Side-chain changes in a minibinder against an archaeal YCII-related protein

The starting design is a helical minibinder of 94 residues that rests two loops and parts of its helices against an archaeal YCII-related domain-containing protein. All structures and outcomes described here are computational predictions, and none comes from an assay.

Target sequence: MKFDKFTVALLILHEDAPKLSEREENALQDAHMTYLAKLHEEGHILAAGPIAGPKDREIRGLSIYKGSPDEVRTLAGQDPGVREGRYRHQFLDWVVPEGALSLSRARFPRSMAEV

Starting design: MSILEKAQDAIKGSGAIPSELSKEDREEMKNARKKPLSKEVLIKYLKKYIKISEERLANPESEQYKDYYIDEELKRKFEKRLERYKEVLKKLEE

Predicted complex (target, then binder):
Amino acid sequence: MKFDKFTVALLILHEDAPKLSEREENALQDAHMTYLAKLHEEGHILAAGPIAGPKDREIRGLSIYKGSPDEVRTLAGQDPGVREGRYRHQFLDWVVPEGALSLSRARFPRSMAEV
Amino acid sequence: MSILEKAQDAIKGSGAIPSELSKEDREEMKNARKKPLSKEVLIKYLKKYIKISEERLANPESEQYKDYYIDEELKRKFEKRLERYKEVLKKLEE
């Protein structure tokens, strides 16, 4: 049996995230969302979304990437949320039977105004 | 901004509570984010945060921390934050 391999990127609130005003935080969130939508349009991200839960949760989101964790680290590292120190990632290999995952090319939101 | 207010901001930032803290310390920090902390408590946690930050920055290629600092630019940003924590602690202990 053949298998497909993806990289799961967990978006984690950084322990040392800077204190931002509400306006700065909203702008950073919009920039983060725009970046994810760009990576999805380019075919790097297959699916992404926020992880719901308690307000103090560390894990804030999950993205499924095509490629290995090392290849994905370079792309994920340019996320504005990472560049500003608000987020970090954990990257995990995810192995499924070949063809078990089939995702539509649904458009990603580019800002909180589209949600 | 007073030194106590700067220390409150440093400890009560919007970030996740460090996983290196004990379960008891993490619980105390969750509760403390709801009210002003005493000078003694601020000093206690600044010392812990400084020690944790130093350990992370000293081991940036370790399996545990390799994704904390993806390049030198980001690592330098957190080094500057560590410098600020140390300055606040110094002033609090004066």

The binder's first loop lies along the target loop running from H14 to K19, which binder R56, Y68, F78 and R81 also contact. A later binder loop and the start of helix 4 face target R73, G77 and R83. Each round changes the template, meaning the best design so far, and is compared with it.

Round 1 combines I17L, I70L and K77I, and predicted binding is greatly reduced, with no reliable pose. In the template, I17 only grazes the target, I70 rests against target G77, and K77 hydrogen-bonds to the backbone of target R83. An isoleucine side chain cannot make that bond, although no single change can be blamed.

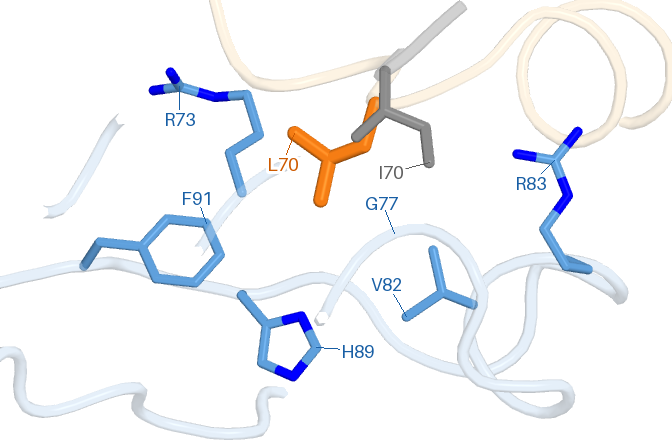
I70L overlaid on the template pose near target R73, G77 and R83, with the old side chain gray, the new one orange and target residues blue. These views use one predicted model apiece and draw its polar contacts as dashes; the text goes by what most predictions agree on, which may be fewer bonds.

In round 2, A16L, D67S and R81K together rank far lower and yield no dependable pose. Binder A16 nestles against target L13, E15 and E58, D67 pairs with target R73, and R81 hydrogen-bonds to the backbone of target D16 and A17. Crowding, lost charge or fewer hydrogen-bond donors could each contribute.

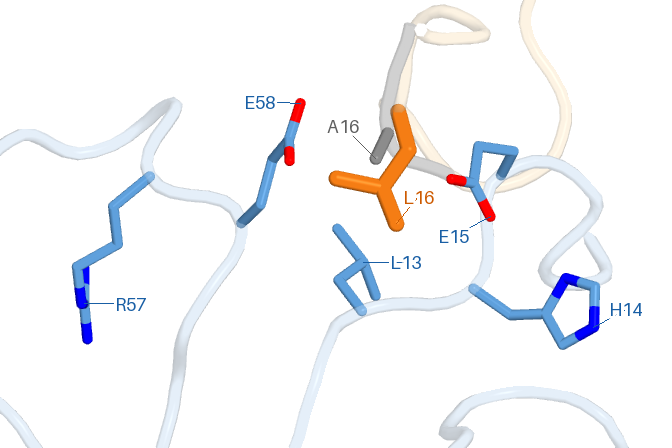
A16L overlaid on the template pose beside target L13, E15 and E58.

G15I, K66L and Y68L, in round 3, are strongly disfavored by the calculation, which cannot place the binder with confidence. Removing K66 should relieve repulsion from target R73, but leucine cannot reproduce the hydrogen bonds from Y68 to target E15 and R88. Replacing G15 may also strain the first loop.

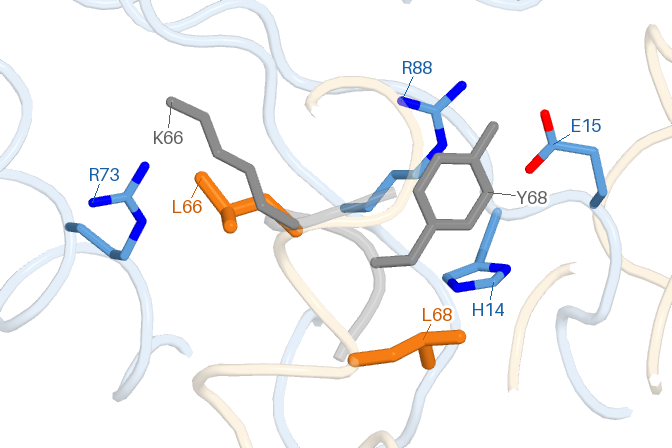
Y68L and K66L overlaid on the template pose near target E15, R73 and R88.

With A16V, R56H and E73M in round 4, the modelled interface deteriorates severely and the pose becomes uncertain. The template has salt bridges from R56 to target D16 and from E73 to target R83. Largely neutral replacements are unlikely to sustain either, and valine may crowd the space around binder A16.

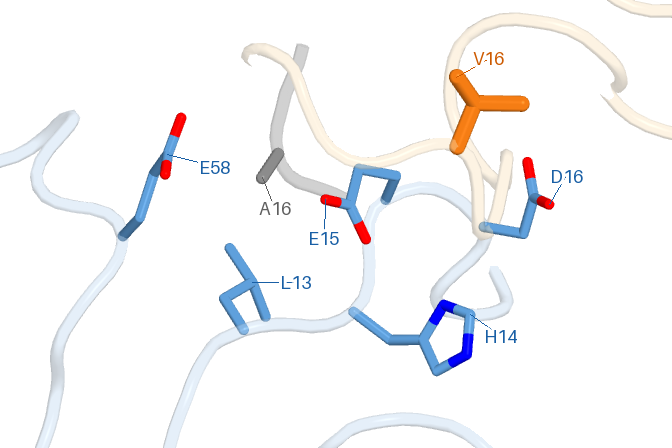
A16V overlaid on the template pose beside target L13, H14 and E15.

Round 5 introduces Y49R, and predicted binding is improved. The tyrosine on helix 3 has no persistent target contact, whereas the arginine forms a salt bridge with target D16, to which binder Y85 now also hydrogen-bonds. Complementing this acidic residue appears to outweigh losing the bridge from binder K30 to target D56. The variant becomes the template.

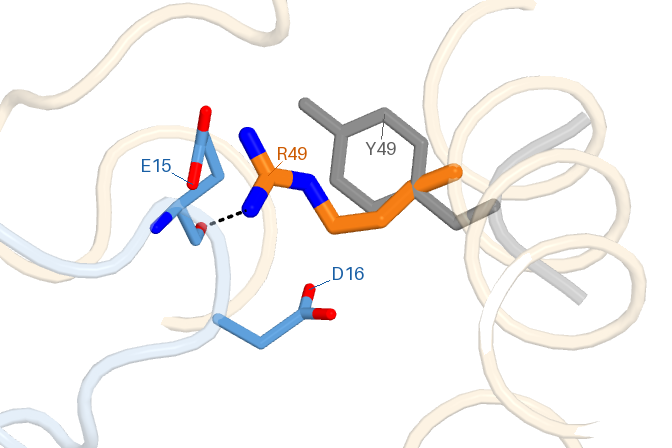
Y49R beside target E15 and D16.

F78W, on helix 4, ranks higher in round 6 and is carried forward. Both rings sit against target H14, D16 and G85, so the larger indole probably fills the same site more fully. Binder D67 gains contacts with target Q90 and the F91 backbone, and Y85 settles against target D16, while R81 lets go of target A17 and P18.

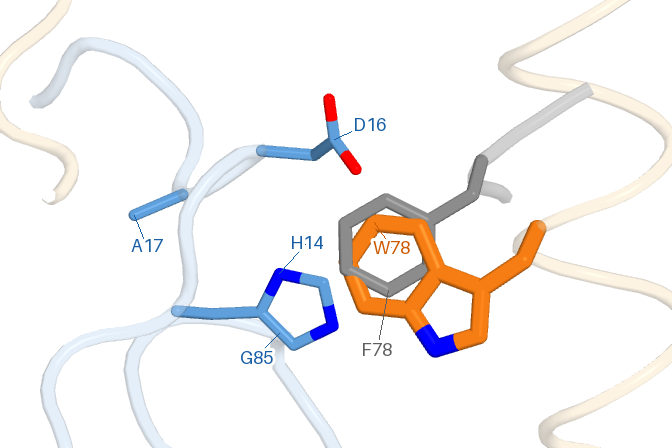
F78W among target H14, D16, A17 and G85.

Round 7 makes I17L, R49W and L74H, and the result ranks far lower. Leucine at 17 remains peripheral, and H74 adds a hydrogen bond to the backbone of target V82. W49, however, only brushes target D16, giving up the arginine's salt bridge and its bond to the target E15 backbone. That loss is a plausible cause, though it is not tested alone.

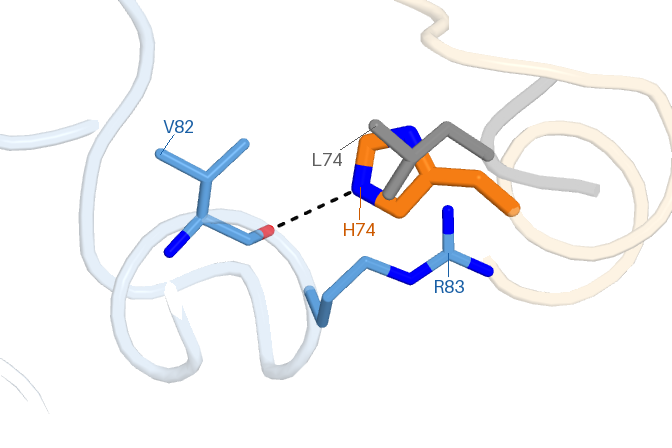
L74H beside target V82 and R83.

S14R, in round 8, reduces predicted binding. The serine hydrogen-bonds to the backbone of target P18, while the arginine instead forms a salt bridge with target E25. The short polar contact may hold the loop better than a long, flexible ion pair.

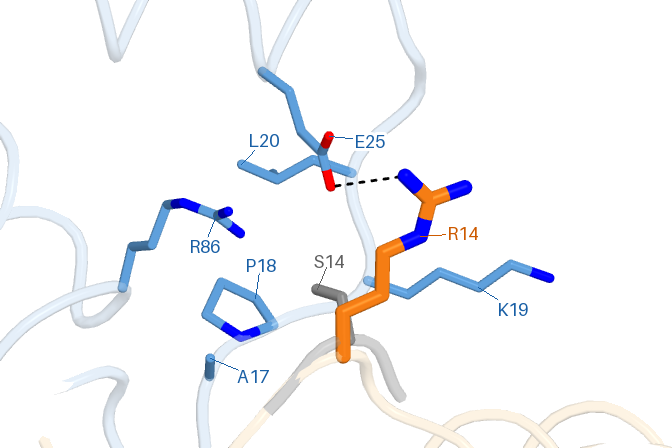
S14R near target P18, K19 and E25.

In round 9, Y85R is strongly disfavored. The tyrosine's hydrogen bond and packing with target D16 give way to a salt bridge with the same residue, and binder K77 regains its bond to the target R83 backbone. These contacts do not explain so large a decline.

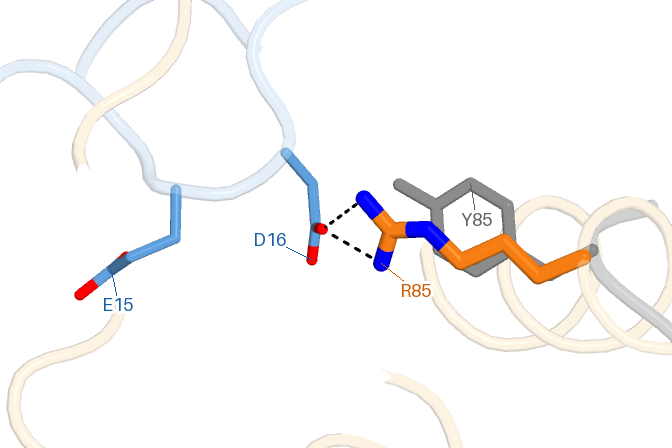
Y85R next to target E15 and D16.

I70S follows in round 10, and the modelled interface deteriorates so far that no pose can be trusted. Isoleucine covers target G77, where the lack of a side chain exposes the helix surface. Serine is probably too small and polar to do this.

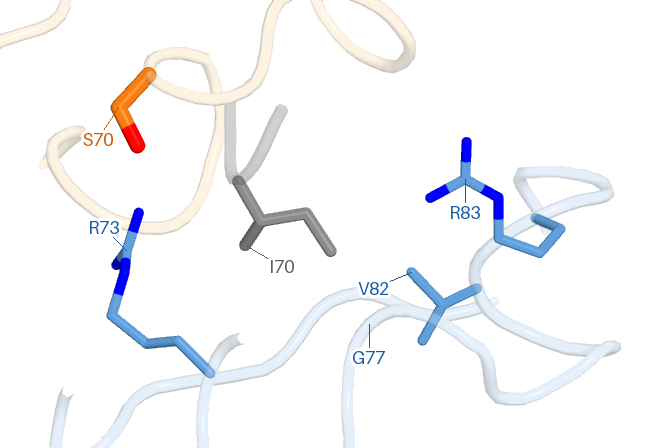
I70S overlaid on the template pose near target G77 and V82.

Round 11 tests K30P, which ranks lower. The lysine's salt bridge to target D56, present again in this template, disappears, and proline makes no lasting contact. Binder R26 also loses target E58, and A16 loses its backbone bond to target H14, suggesting that proline distorts helix 2 and shifts the preceding loop.

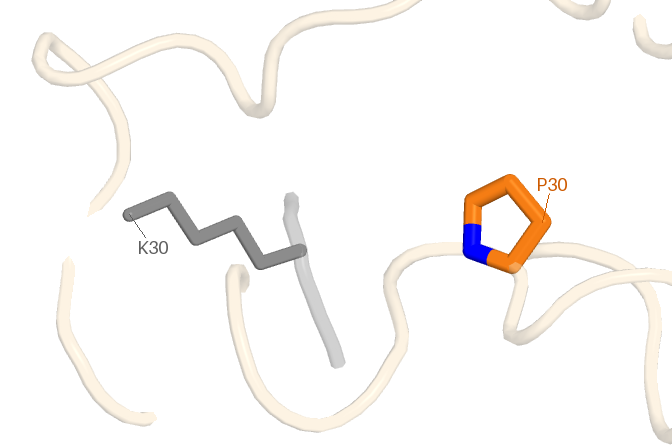
K30P, with the old binder overlaid on the new pose and no target residue close enough to draw.

With Y69F in round 12, predicted binding is essentially unchanged, and the template is kept. The tyrosine is in only faint contact with target R73 and the phenylalanine has no stable partner, so the hydroxyl seems to matter little.

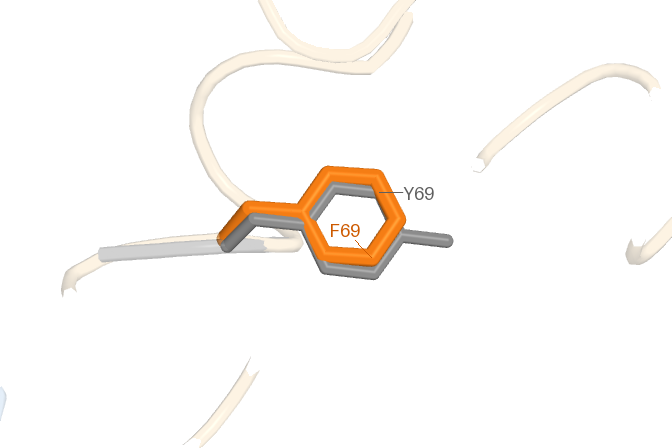
Y69F, with no target residue near enough to be shown.

E73H, L74Q and K77R make up round 13 and rank far lower, without a credible pose. In the template all three positions face target R83: E73 pairs with its charge, L74 lies against it, and K77 touches it lightly. Removing an acid and a nonpolar contact while placing arginine near arginine may be too much for this patch.

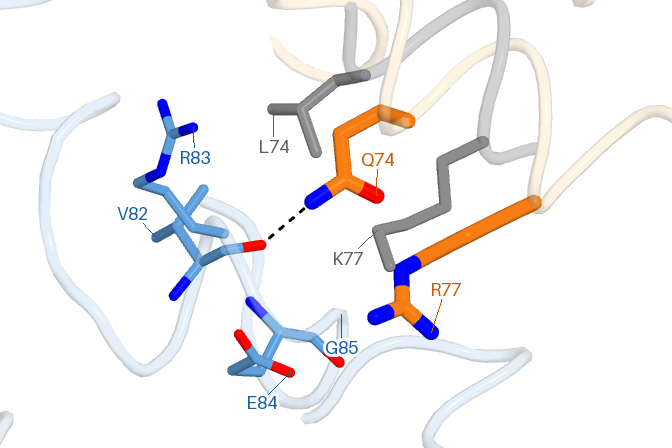
K77R and L74Q near target V82, R83 and E84.

Round 14 brings P18A, D67E and V88I, and predicted binding falls sharply. Alanine loses the proline's packing against target E15. The longer E67 keeps its contacts with target F91 but loses R73 and Q90, while position 88 stays off the interface. Binder S14 gains contacts as A16 loses them, suggesting a rearranged first loop.

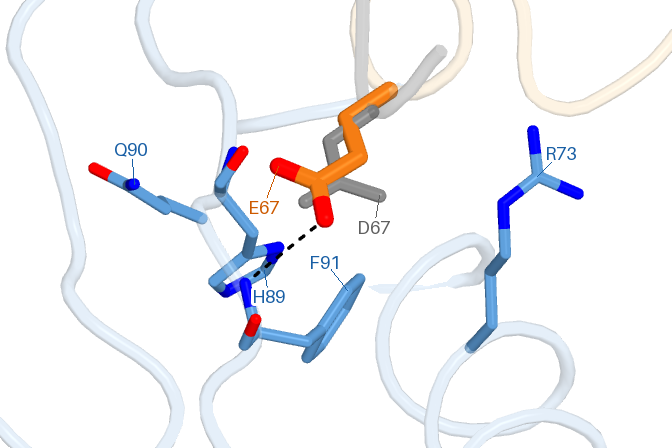
D67E among target R73, Q90 and F91.

In round 15, Y69E, I70D and D71T are heavily disfavored, leaving the binder's placement unresolved. They put a charge where isoleucine covers target G77 and remove the acid that pairs with target R83. Either could be costly, but their effects cannot be separated.

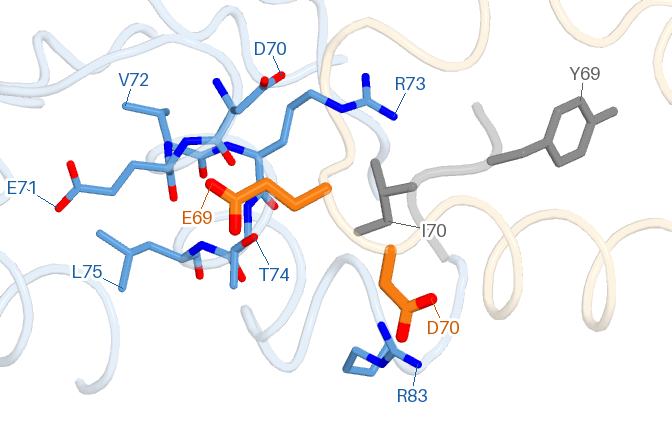
I70D and Y69E overlaid on the template pose near target R73, T74 and R83.

K77A alone, in round 16, greatly reduces predicted binding and gives no reliable pose. The lysine only grazes target R83 and E84 in this template, which does not account for the effect. Its intermittent bond to the target R83 backbone may matter more than one structure suggests.

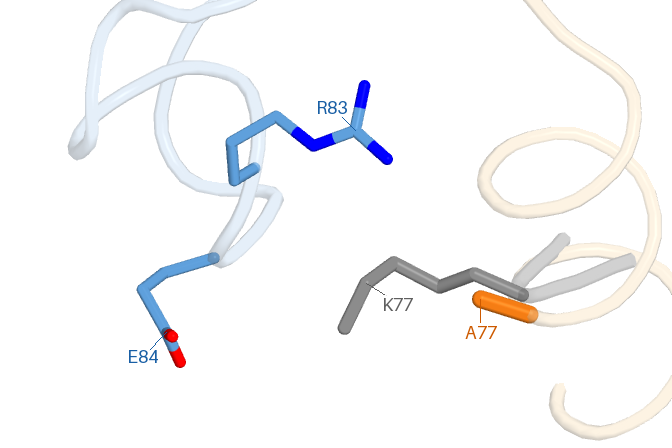
K77A beside target R83 and E84.

Round 17 combines E20D, D67N and Y85R, and the modelled interface improves, making this variant the template. Unlike the glutamate, D20 contacts target E15, despite their like charges. N67 trades a salt bridge for a hydrogen bond to target R73 and stays against F91. R85 both packs and pairs with target D16. The first loop shifts, with S14 reaching target L13 and S19 bonding to target E58, while A16 loses its contacts with target H14, E15 and E58. Because Y85R alone is disfavored, its value apparently depends on its companions, and the credit belongs to the set.

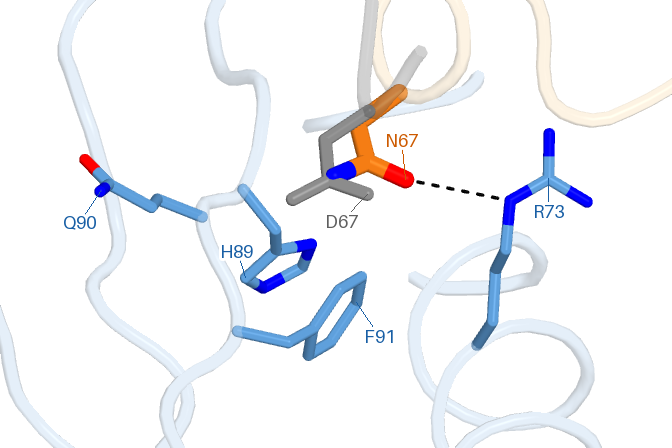
D67N near target R73, Q90 and F91.

D20N ranks lower in round 18. Although asparagine removes the like-charge pairing with target E15, it also loses the contact. Binder S14 leaves target L13 and A16 returns to target H14 and E58, so the aspartate may help maintain the loop's new arrangement.

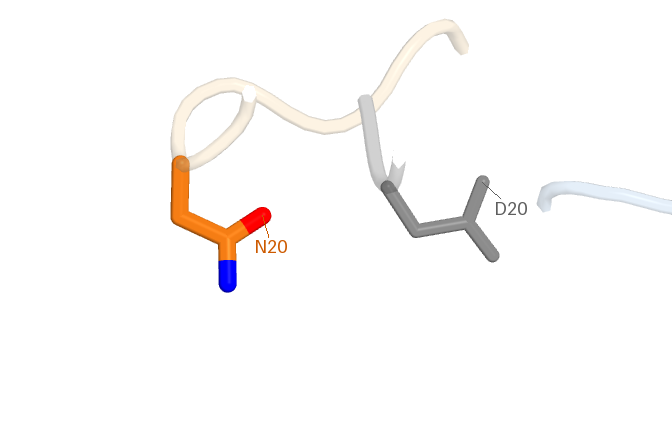
D20N, with the old binder overlaid on the new pose and no target residue within drawing range.

In round 19, I70W is strongly disfavored by the calculation. Isoleucine rests on target R73 and G77, and tryptophan extends this to A76, V82, H89 and F91. The wider contact brings no predicted benefit, perhaps because the site needs a particular shape more than added bulk.

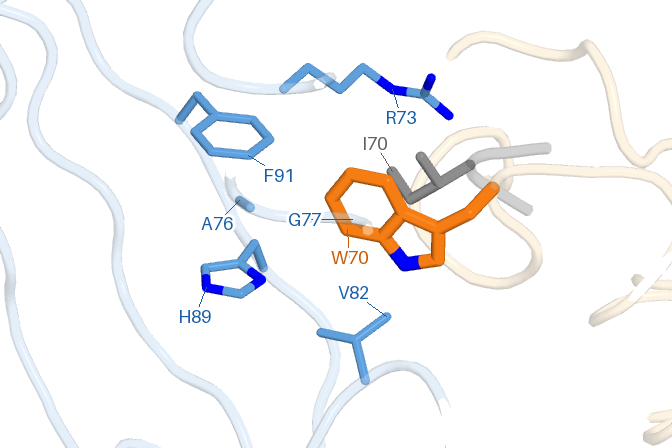
I70W among target R73, G77, V82 and F91.

The best design is the one from round 17, carrying E20D, Y49R, D67N, F78W and Y85R. It ranks far higher than the start, and its interface is predicted with confidence.

Final design: MSILEKAQDAIKGSGAIPSDLSKEDREEMKNARKKPLSKEVLIKYLKKRIKISEERLANPESEQYKNYYIDEELKRKWEKRLERRKEVLKKLEE

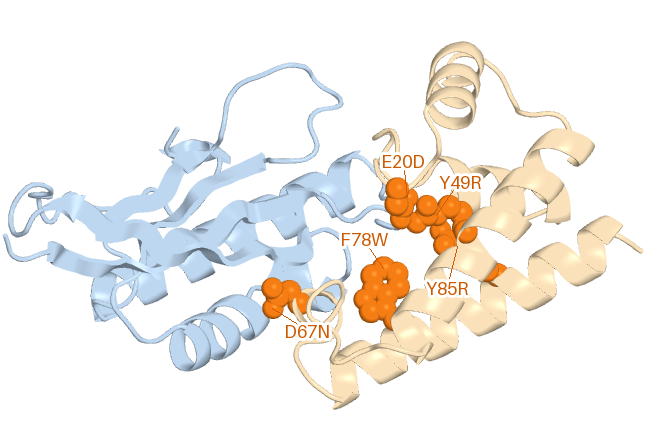
The final complex, with the target pale blue, the binder pale orange and the changed side chains as orange spheres.

The predictions favor a binder that meets target D16 with arginines at 49 and 56 and lays tryptophan at 78 against target H14, D16 and G85. Arginine at 85 is favored only in the combination that includes D20 and N67. At the other patch, they favor isoleucine at 70 over target G77 and lysine at 77 by the target R83 backbone. The best design also keeps D71, E73 and L74 around target R83, Y68 between target E15 and R88, a small A16, and R81 at the target D16 backbone, although these are varied only in groups. Changes to avoid are serine or tryptophan at 70, alanine at 77, proline at 30, arginine at 14 and asparagine at 20. An extra salt bridge or a broader contact does not by itself improve predicted binding to this target.